The target is a bacterial DNA-binding transcriptional regulator of the ArsR family.

Target sequence: MELEEPELRDVPVTNVLAALADDVRLQIVRALAAGGEYSCGSFEFGVSKATRSHHLKVLREAGLTRTRAAGTSRYVRLRREEVDRLYPGLLDAVLNRDITPTTRA

Starting minibinder sequence: EFDESEAAMTEEERRRRQRRIVNILIAALANNGGRLTPVMRRMFAAVRKHLSPESRRLLARRMLEVFEAAAQ

Co-folded model of the target and the binder:
């Protein structure tokens, strides 16, 4: 099945924000930012495989990630440069630069 | 189906989601030195129209705090 990877500039900003408004998806984005590229099977995050696949799909369709196939494996990376270009400061905010609720609890 | 359970969970989930989005936008504004770009204006506008009047007041208060901090 072909993966849908729209251009970020063509994704409504409300969809981008909705994609980032989930605890699991925030953990995925933070992991990708720290490690670059991950096999889809390496994301544990305390959820089922089906739920993980859903979250990866939401991020992909929001234009935030790319997925490449390498044999039977799939690898996910964050489209860091494009997101920073179109939405300056957004990824820094997501990467927990004093925005996490835990610093204010 | 249990409407009470689903309604309560959906409502709480909506509030949590809105809080996350607001927190992300406020942090992005702070990271940009309190300067609203055209993109940021669109983001805040998109979020604001789905907020209750009380949440809109809170959003405005938090934005003001960022502007004041940036002015120091």
């Amino acid at each position: 099945m072909e993966l849908e990877e729209p251009e970020l500039r063509d994704v409504p900003v409300t969809n981008v924000l909705a994609a980032l408004a989930d605890d699991v998806r925030l953990q995925i984005v933070r992991a990708l930012a720290a490690g670059g590229e991950y096999s889809c099977g390496s994301f544990e995050f305390g959820v089922s495989k089906a739920t993980r696949s859903h979250h990866l799909k939401v991020l992909r369709e929001a234009g935030l990630t790319r997925t490449r196939a390498a044999g039977t494996s799939r690898y996910v990376r964050l489209r860091r440069e494009e997101v920073d270009r179109l939405y300056p400061g957004l990824l820094d905010a997501v990467l927990n630069r004093d925005i996490t609720p835990t610093t204010r609890a | 189906e249990f409407d009470e359970s689903e309604a309560a969970m959906t409502e709480e989930e909506r509030r949590r989601r809105q809080r996350r989005i607001v927190n992300i936008l406020i942090a992005a504004l702070a990271n940009n030195g309190g300067r609203l770009t055209p993109v940021m204006r669109r983001m805040f506008a998109a979020v604001r129209k789905h907020l209750s009047p009380e949440s809109r007041r809170l959003l405005a208060r938090r934005m003001l705090e960022v502007f004041e901090a940036a002015a120091q």

All structures and changes in binding described here are predictions, not measurements.

## Variant 1: I24W and M40V

Binder I24, in helix 2, lies against target L20 and I99, while M40 in helix 3 grazes target P88. Together, I24W and M40V are expected to hurt, so the starting design remains the baseline. No reliable binding pose emerges. Tryptophan may be too bulky for the space isoleucine fills, although the two substitutions are not separated.

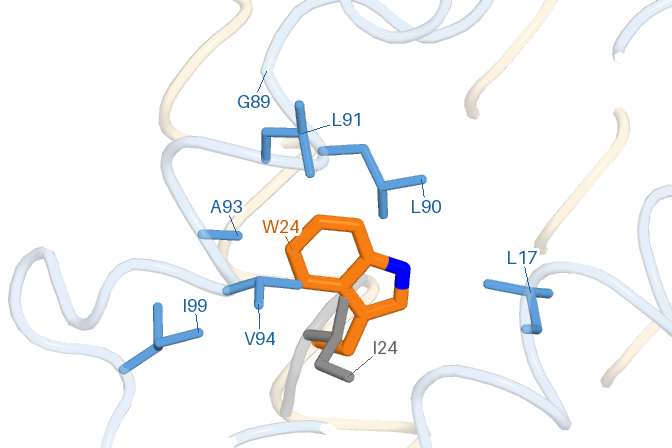
I24W overlaid on the baseline pose near target L17, L90, V94 and I99, with the old side chain gray, the new one orange and target residues blue. These views use one predicted model apiece and draw its polar contacts as dashes; the text follows the consensus of the predictions, so the two can differ.

## Variant 2: H50K

H50K replaces a helix 3 histidine that has no lasting contact with the target. The modelled interface improves greatly, and this variant becomes the baseline. The lysine reaches target T14, while binder M43 loses contact with target Y87. A longer, more flexible side chain probably spans a gap that histidine cannot.

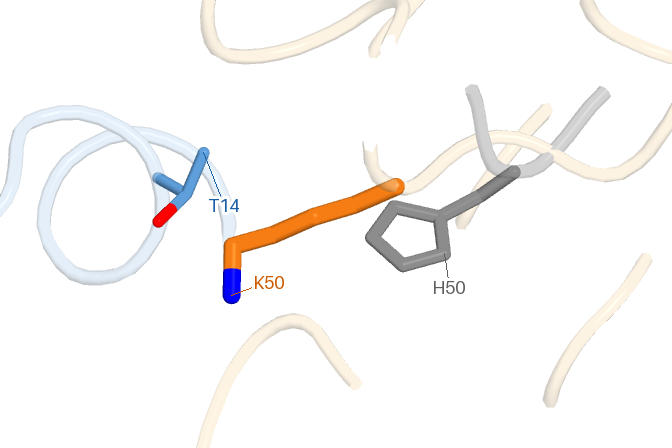
H50K beside target T14.

## Variant 3: N31E and K50T

Binder N31, in helix 2, hydrogen-bonds to target R97, and binder K50 rests on target T14. With N31E and K50T, the modelled interface deteriorates, and neither is kept. The glutamate forms a salt bridge with target R97 and touches A93, but also meets the like-charged D92. The threonine fails to reach T14, and binder M43 trades target L17 for Y87. Charge repulsion, lost reach or both could be responsible.

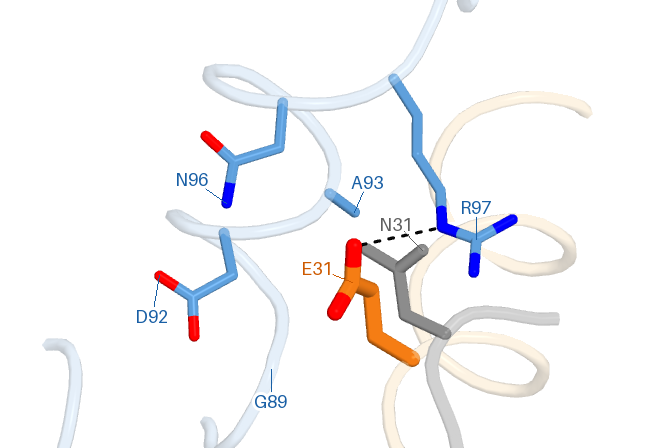
N31E with target D92, A93 and R97.

## Variant 4: N23M

In helix 2, binder N23 lies against target I99 and hydrogen-bonds to its backbone. N23M leaves the modelled interface about as good as before and is not adopted. Methionine loses the hydrogen bond and only brushes I99, which suggests that this bond contributes little.

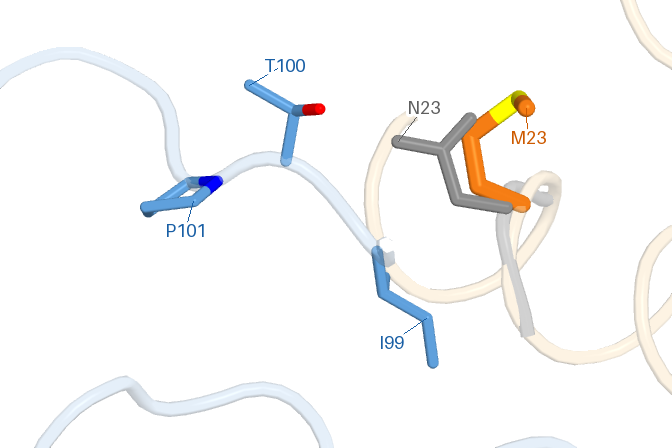
N23M near target I99, T100 and P101.

## Variant 5: F2S and R19Y

Binder F2, in helix 1, contacts target T14, and binder R19, in helix 2, contacts target P101. The pairing of F2S with R19Y is expected to hurt badly, and the baseline stands. Neither new residue holds a target contact, and the binder shifts position, its M43 regaining target Y87. The old residues may help set the binder's orientation, but their shares cannot be told apart here.

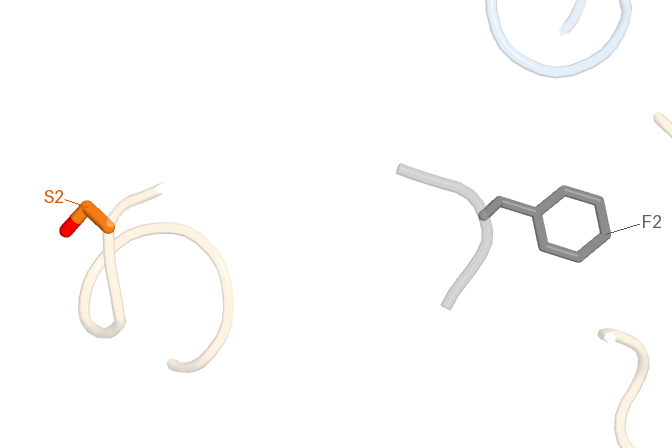
F2S, with the earlier binder overlaid on the new pose and no target residue near enough to draw.

## Variant 6: E1S and A27R

E1, at the binder's N terminus, has no stable target partner, whereas A27 in helix 2 sits against target A93 and R97. E1S and A27R are together expected to help, and both enter the baseline. The arginine lies along target A93 and N96, and the serine grazes target N15. Binder F2 gains a backbone hydrogen bond to N15, although binder K50 leaves target T14. The benefit could arise at either site.

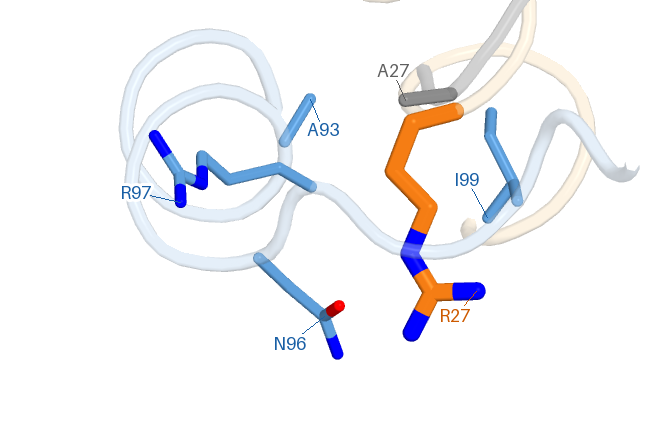
A27R with target A93, N96, R97 and I99.

## Variant 7: V39T

Binder V39, in helix 3, leans on target Y87. V39T is expected to make little difference, so valine stays. Threonine keeps the contact with the aromatic ring, probably because its branched shape resembles valine's. Binder K50 also returns to target T14, without evident benefit.

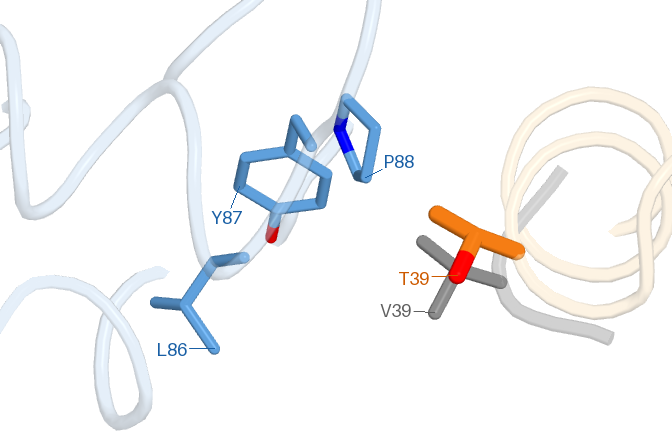
V39T beside target L86, Y87 and P88.

## Variant 8: I24R and V47D

In this baseline, binder I24 nestles against target L20 and V94, and V47 in helix 3 lightly touches target T14 and L17. The modelled interface deteriorates sharply with I24R and V47D, and both are discarded. The binder can no longer be placed with confidence. Each substitution brings a charge to a largely nonpolar surface, where shedding its water is likely to be costly.

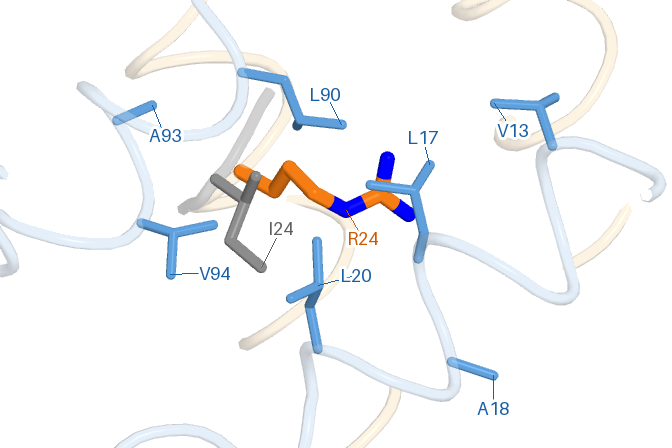
I24R overlaid on the baseline pose among target L17, L20, L90 and V94.

## Variant 9: R19M

Binder R19 now makes only glancing contact with target A105. R19M is expected to hurt severely, and arginine is retained. Methionine finds no lasting partner, and the pose moves: binder F2 loses target T14 and N15, and binder R17 loses target A21. Both variants that replace R19 shift the pose, suggesting a role in orientation, though its own slight contact does not explain so large an effect.

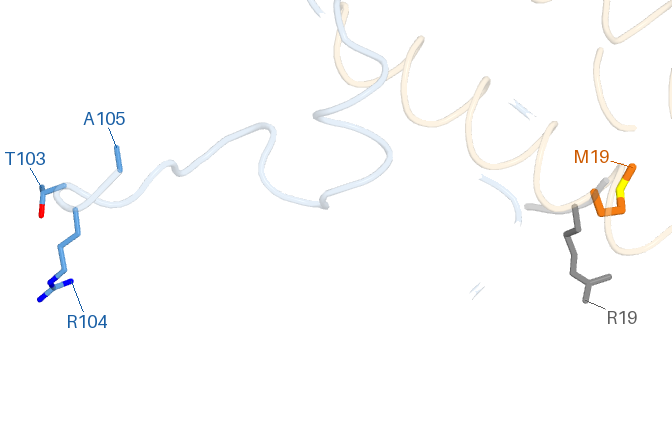
R19M near target T103, R104 and A105.

## Variant 10: I21Y and M43I

Binder I21, in helix 2, covers target L17 and A21, while M43 in helix 3 meets target V13, L17 and Y87. Under I21Y and M43I, the modelled interface deteriorates greatly, leaving the baseline in place. No dependable pose is found. Tyrosine may crowd the surface around L17, and the branched isoleucine may lack methionine's reach; either could spoil the fit.

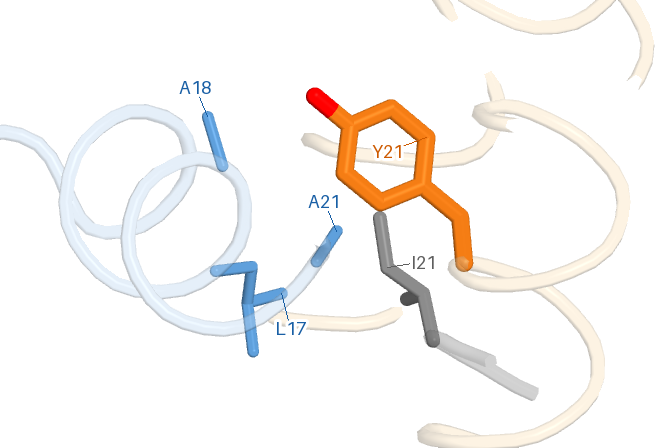
I21Y with target L17, A18 and A21.

## Variant 11: E11P

Binder E11 lies early in helix 2, without a persistent target contact. The modelled interface is essentially unchanged by E11P, which is not carried forward. Proline is equally uninvolved with the target, and is probably tolerated because a helix's first turn does not need its backbone NH groups for helical hydrogen bonds.

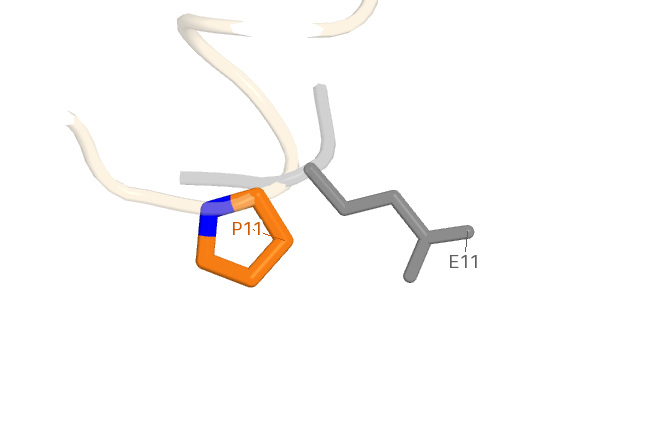
E11P, with no target residue close enough to show.

## Variant 12: F2L

Binder F2 rests against target T14 and makes a backbone hydrogen bond to target N15. On its own, F2L is expected to hurt, so phenylalanine remains. Leucine holds neither contact, although binder K50 regains T14. In this baseline, the broad aromatic ring may help seat the start of helix 1.

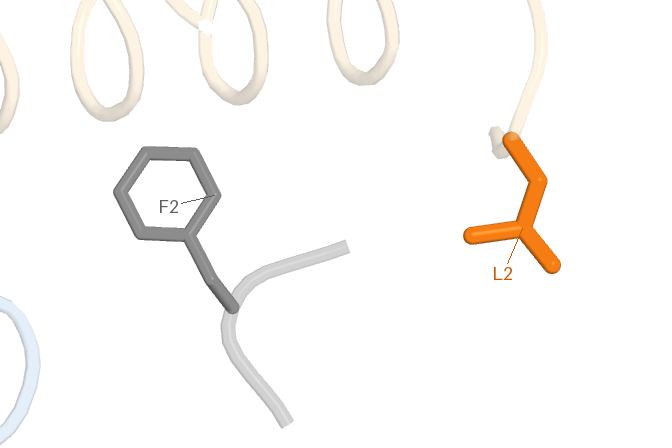
F2L, with the earlier binder superimposed on the new pose and no target residue within drawing range.

## Variant 13: R20K and A28L

In helix 2, binder R20 touches target A21 and forms a salt bridge with target D23, while binder A28 only skims target G89 and A93. The modelled interface improves with R20K and A28L, and both join the baseline. Lysine preserves arginine's interactions, and leucine settles against G89. Binder R27 and K50 gain contact with target R97 and T14 respectively, while binder L25 loses target L17. Better filling by leucine is a plausible cause, but neither substitution is tested alone.

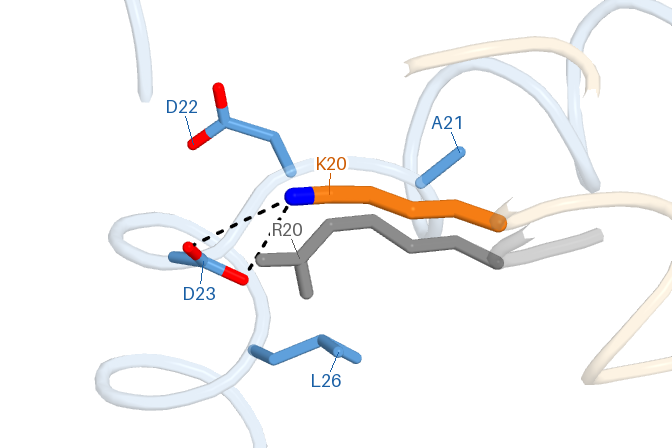
R20K beside target A21, D22 and D23.

## Variant 14: V39L and A46V

In helix 3, binder V39 contacts target Y87, and binder A46 just reaches target V13 and T14. V39L with A46V is expected neither to help nor to hurt, and the baseline is unchanged. Leucine keeps Y87 and valine meets V13 more fully. However, binder R16 loses its salt bridge to target D23, and binder R27 and K50 loosen from target R97 and T14. Gains and losses may cancel.

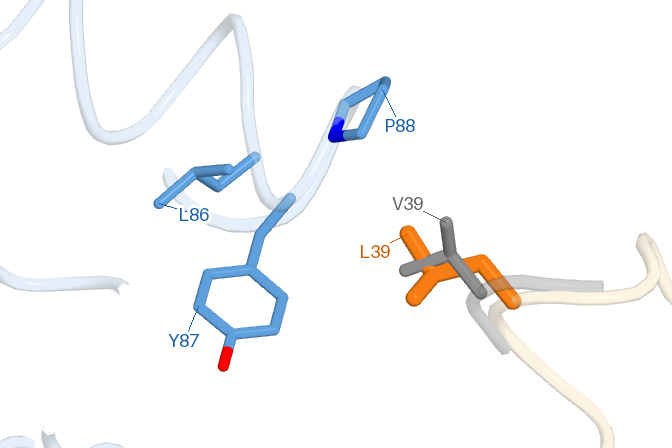
V39L with target L86, Y87 and P88.

## Variant 15: A46E and L64R

Binder A46 borders target V13 and T14, whereas L64 in helix 4 has no regular target partner. With A46E and L64R, the modelled interface holds level, and neither is retained. Glutamate lies against V13, the new arginine stays unengaged, and the bridge from binder R16 to target D23 is lost. Position 46 seems peripheral enough to accept a charge.

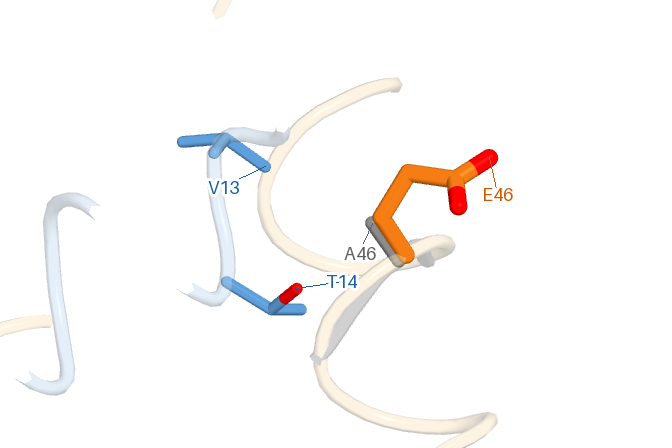
A46E next to target V13 and T14.

## Variant 16: A8L and R27A

Binder A8, in helix 1, has no sustained target contact. Binder R27 hydrogen-bonds to the backbone of target A93, N96 and R97, but also lies near R97's positive charge. Combining A8L and R27A is expected to have little effect, so the baseline stays. Leucine remains unengaged, and alanine only grazes target A93 and I99. Binder N23 and I24 pick up I99, the former with a hydrogen bond, while binder R16 loses its salt bridge. The new contacts and relief of repulsion may offset the missing bonds.

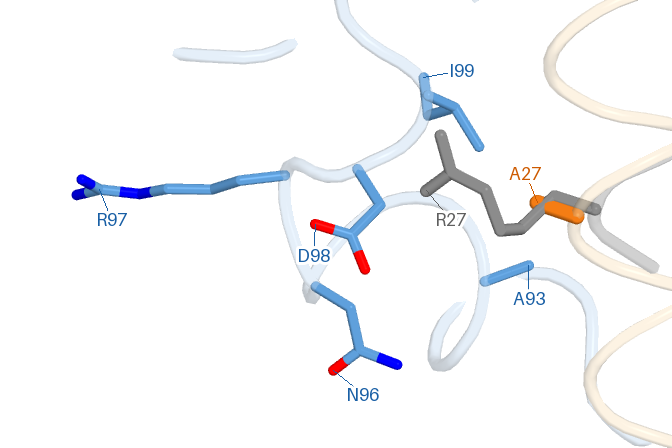
R27A with target A93, N96, R97 and I99.

## Variant 17: F2N and L28M

Binder F2 engages target T14 and N15, and binder L28 sits on target G89. The modelled interface is no better or worse with F2N and L28M, and neither is adopted. Asparagine holds no target contact and binder R17 loses target A21, but methionine spans target G89 and L90. That extra reach may compensate, or F2 may matter less in this baseline than in the earlier one.

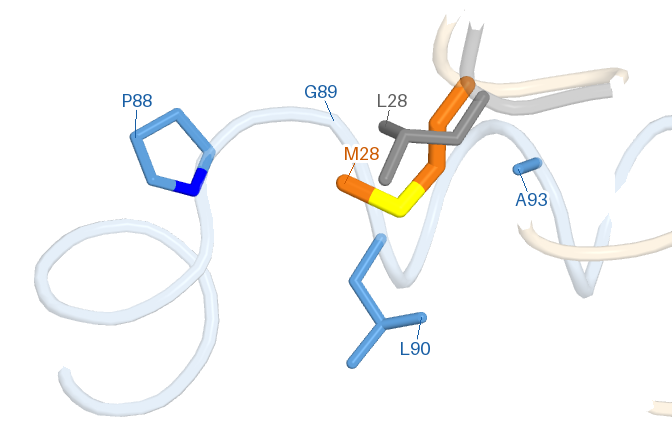
L28M near target G89, L90 and A93.

## What the predictions favor

The best design is variant 13, which carries E1S, R20K, A27R, A28L and H50K. Its modelled interface is confidently placed and greatly improved over the start.

Final sequence: SFDESEAAMTEEERRRRQRKIVNILIRLLANNGGRLTPVMRRMFAAVRKKLSPESRRLLARRMLEVFEAAAQ

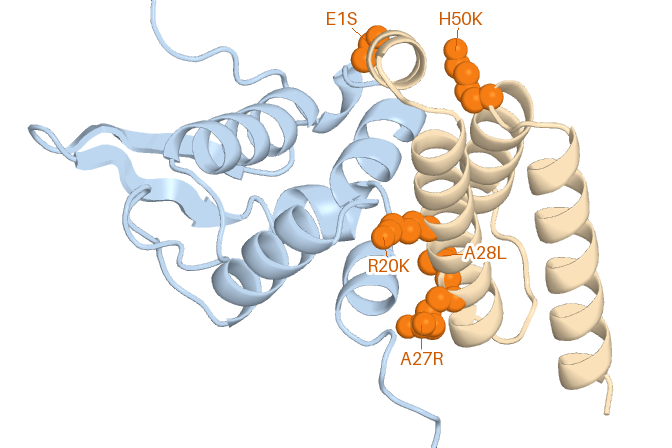
The final complex, with the target pale blue, the binder pale orange and side chains that differ from the start as orange spheres.

The predictions favor a nonpolar center on binder helices 2 and 3. Aliphatic I21 and I24 and flexible M43 cover target V13, L17, L20, A21, Y87 and V94. Beside them, binder position 39 accepts valine, threonine or leucine against target Y87, and position 28 accommodates leucine or methionine over target G89.

Around this center, they favor lysine at binder position 50, the clearest single gain, although its contact with target T14 comes and goes. They also favor a positive side chain at 20 facing target D23, arginine at 19 and, less firmly, phenylalanine at 2. Arginine at 27 can bond to the target backbone but appears dispensable.

The changes to avoid are replacing binder R19 and bringing large aromatic or charged side chains into the nonpolar center, though the latter warning rests on paired substitutions. An acidic residue beside target D92 also deserves caution.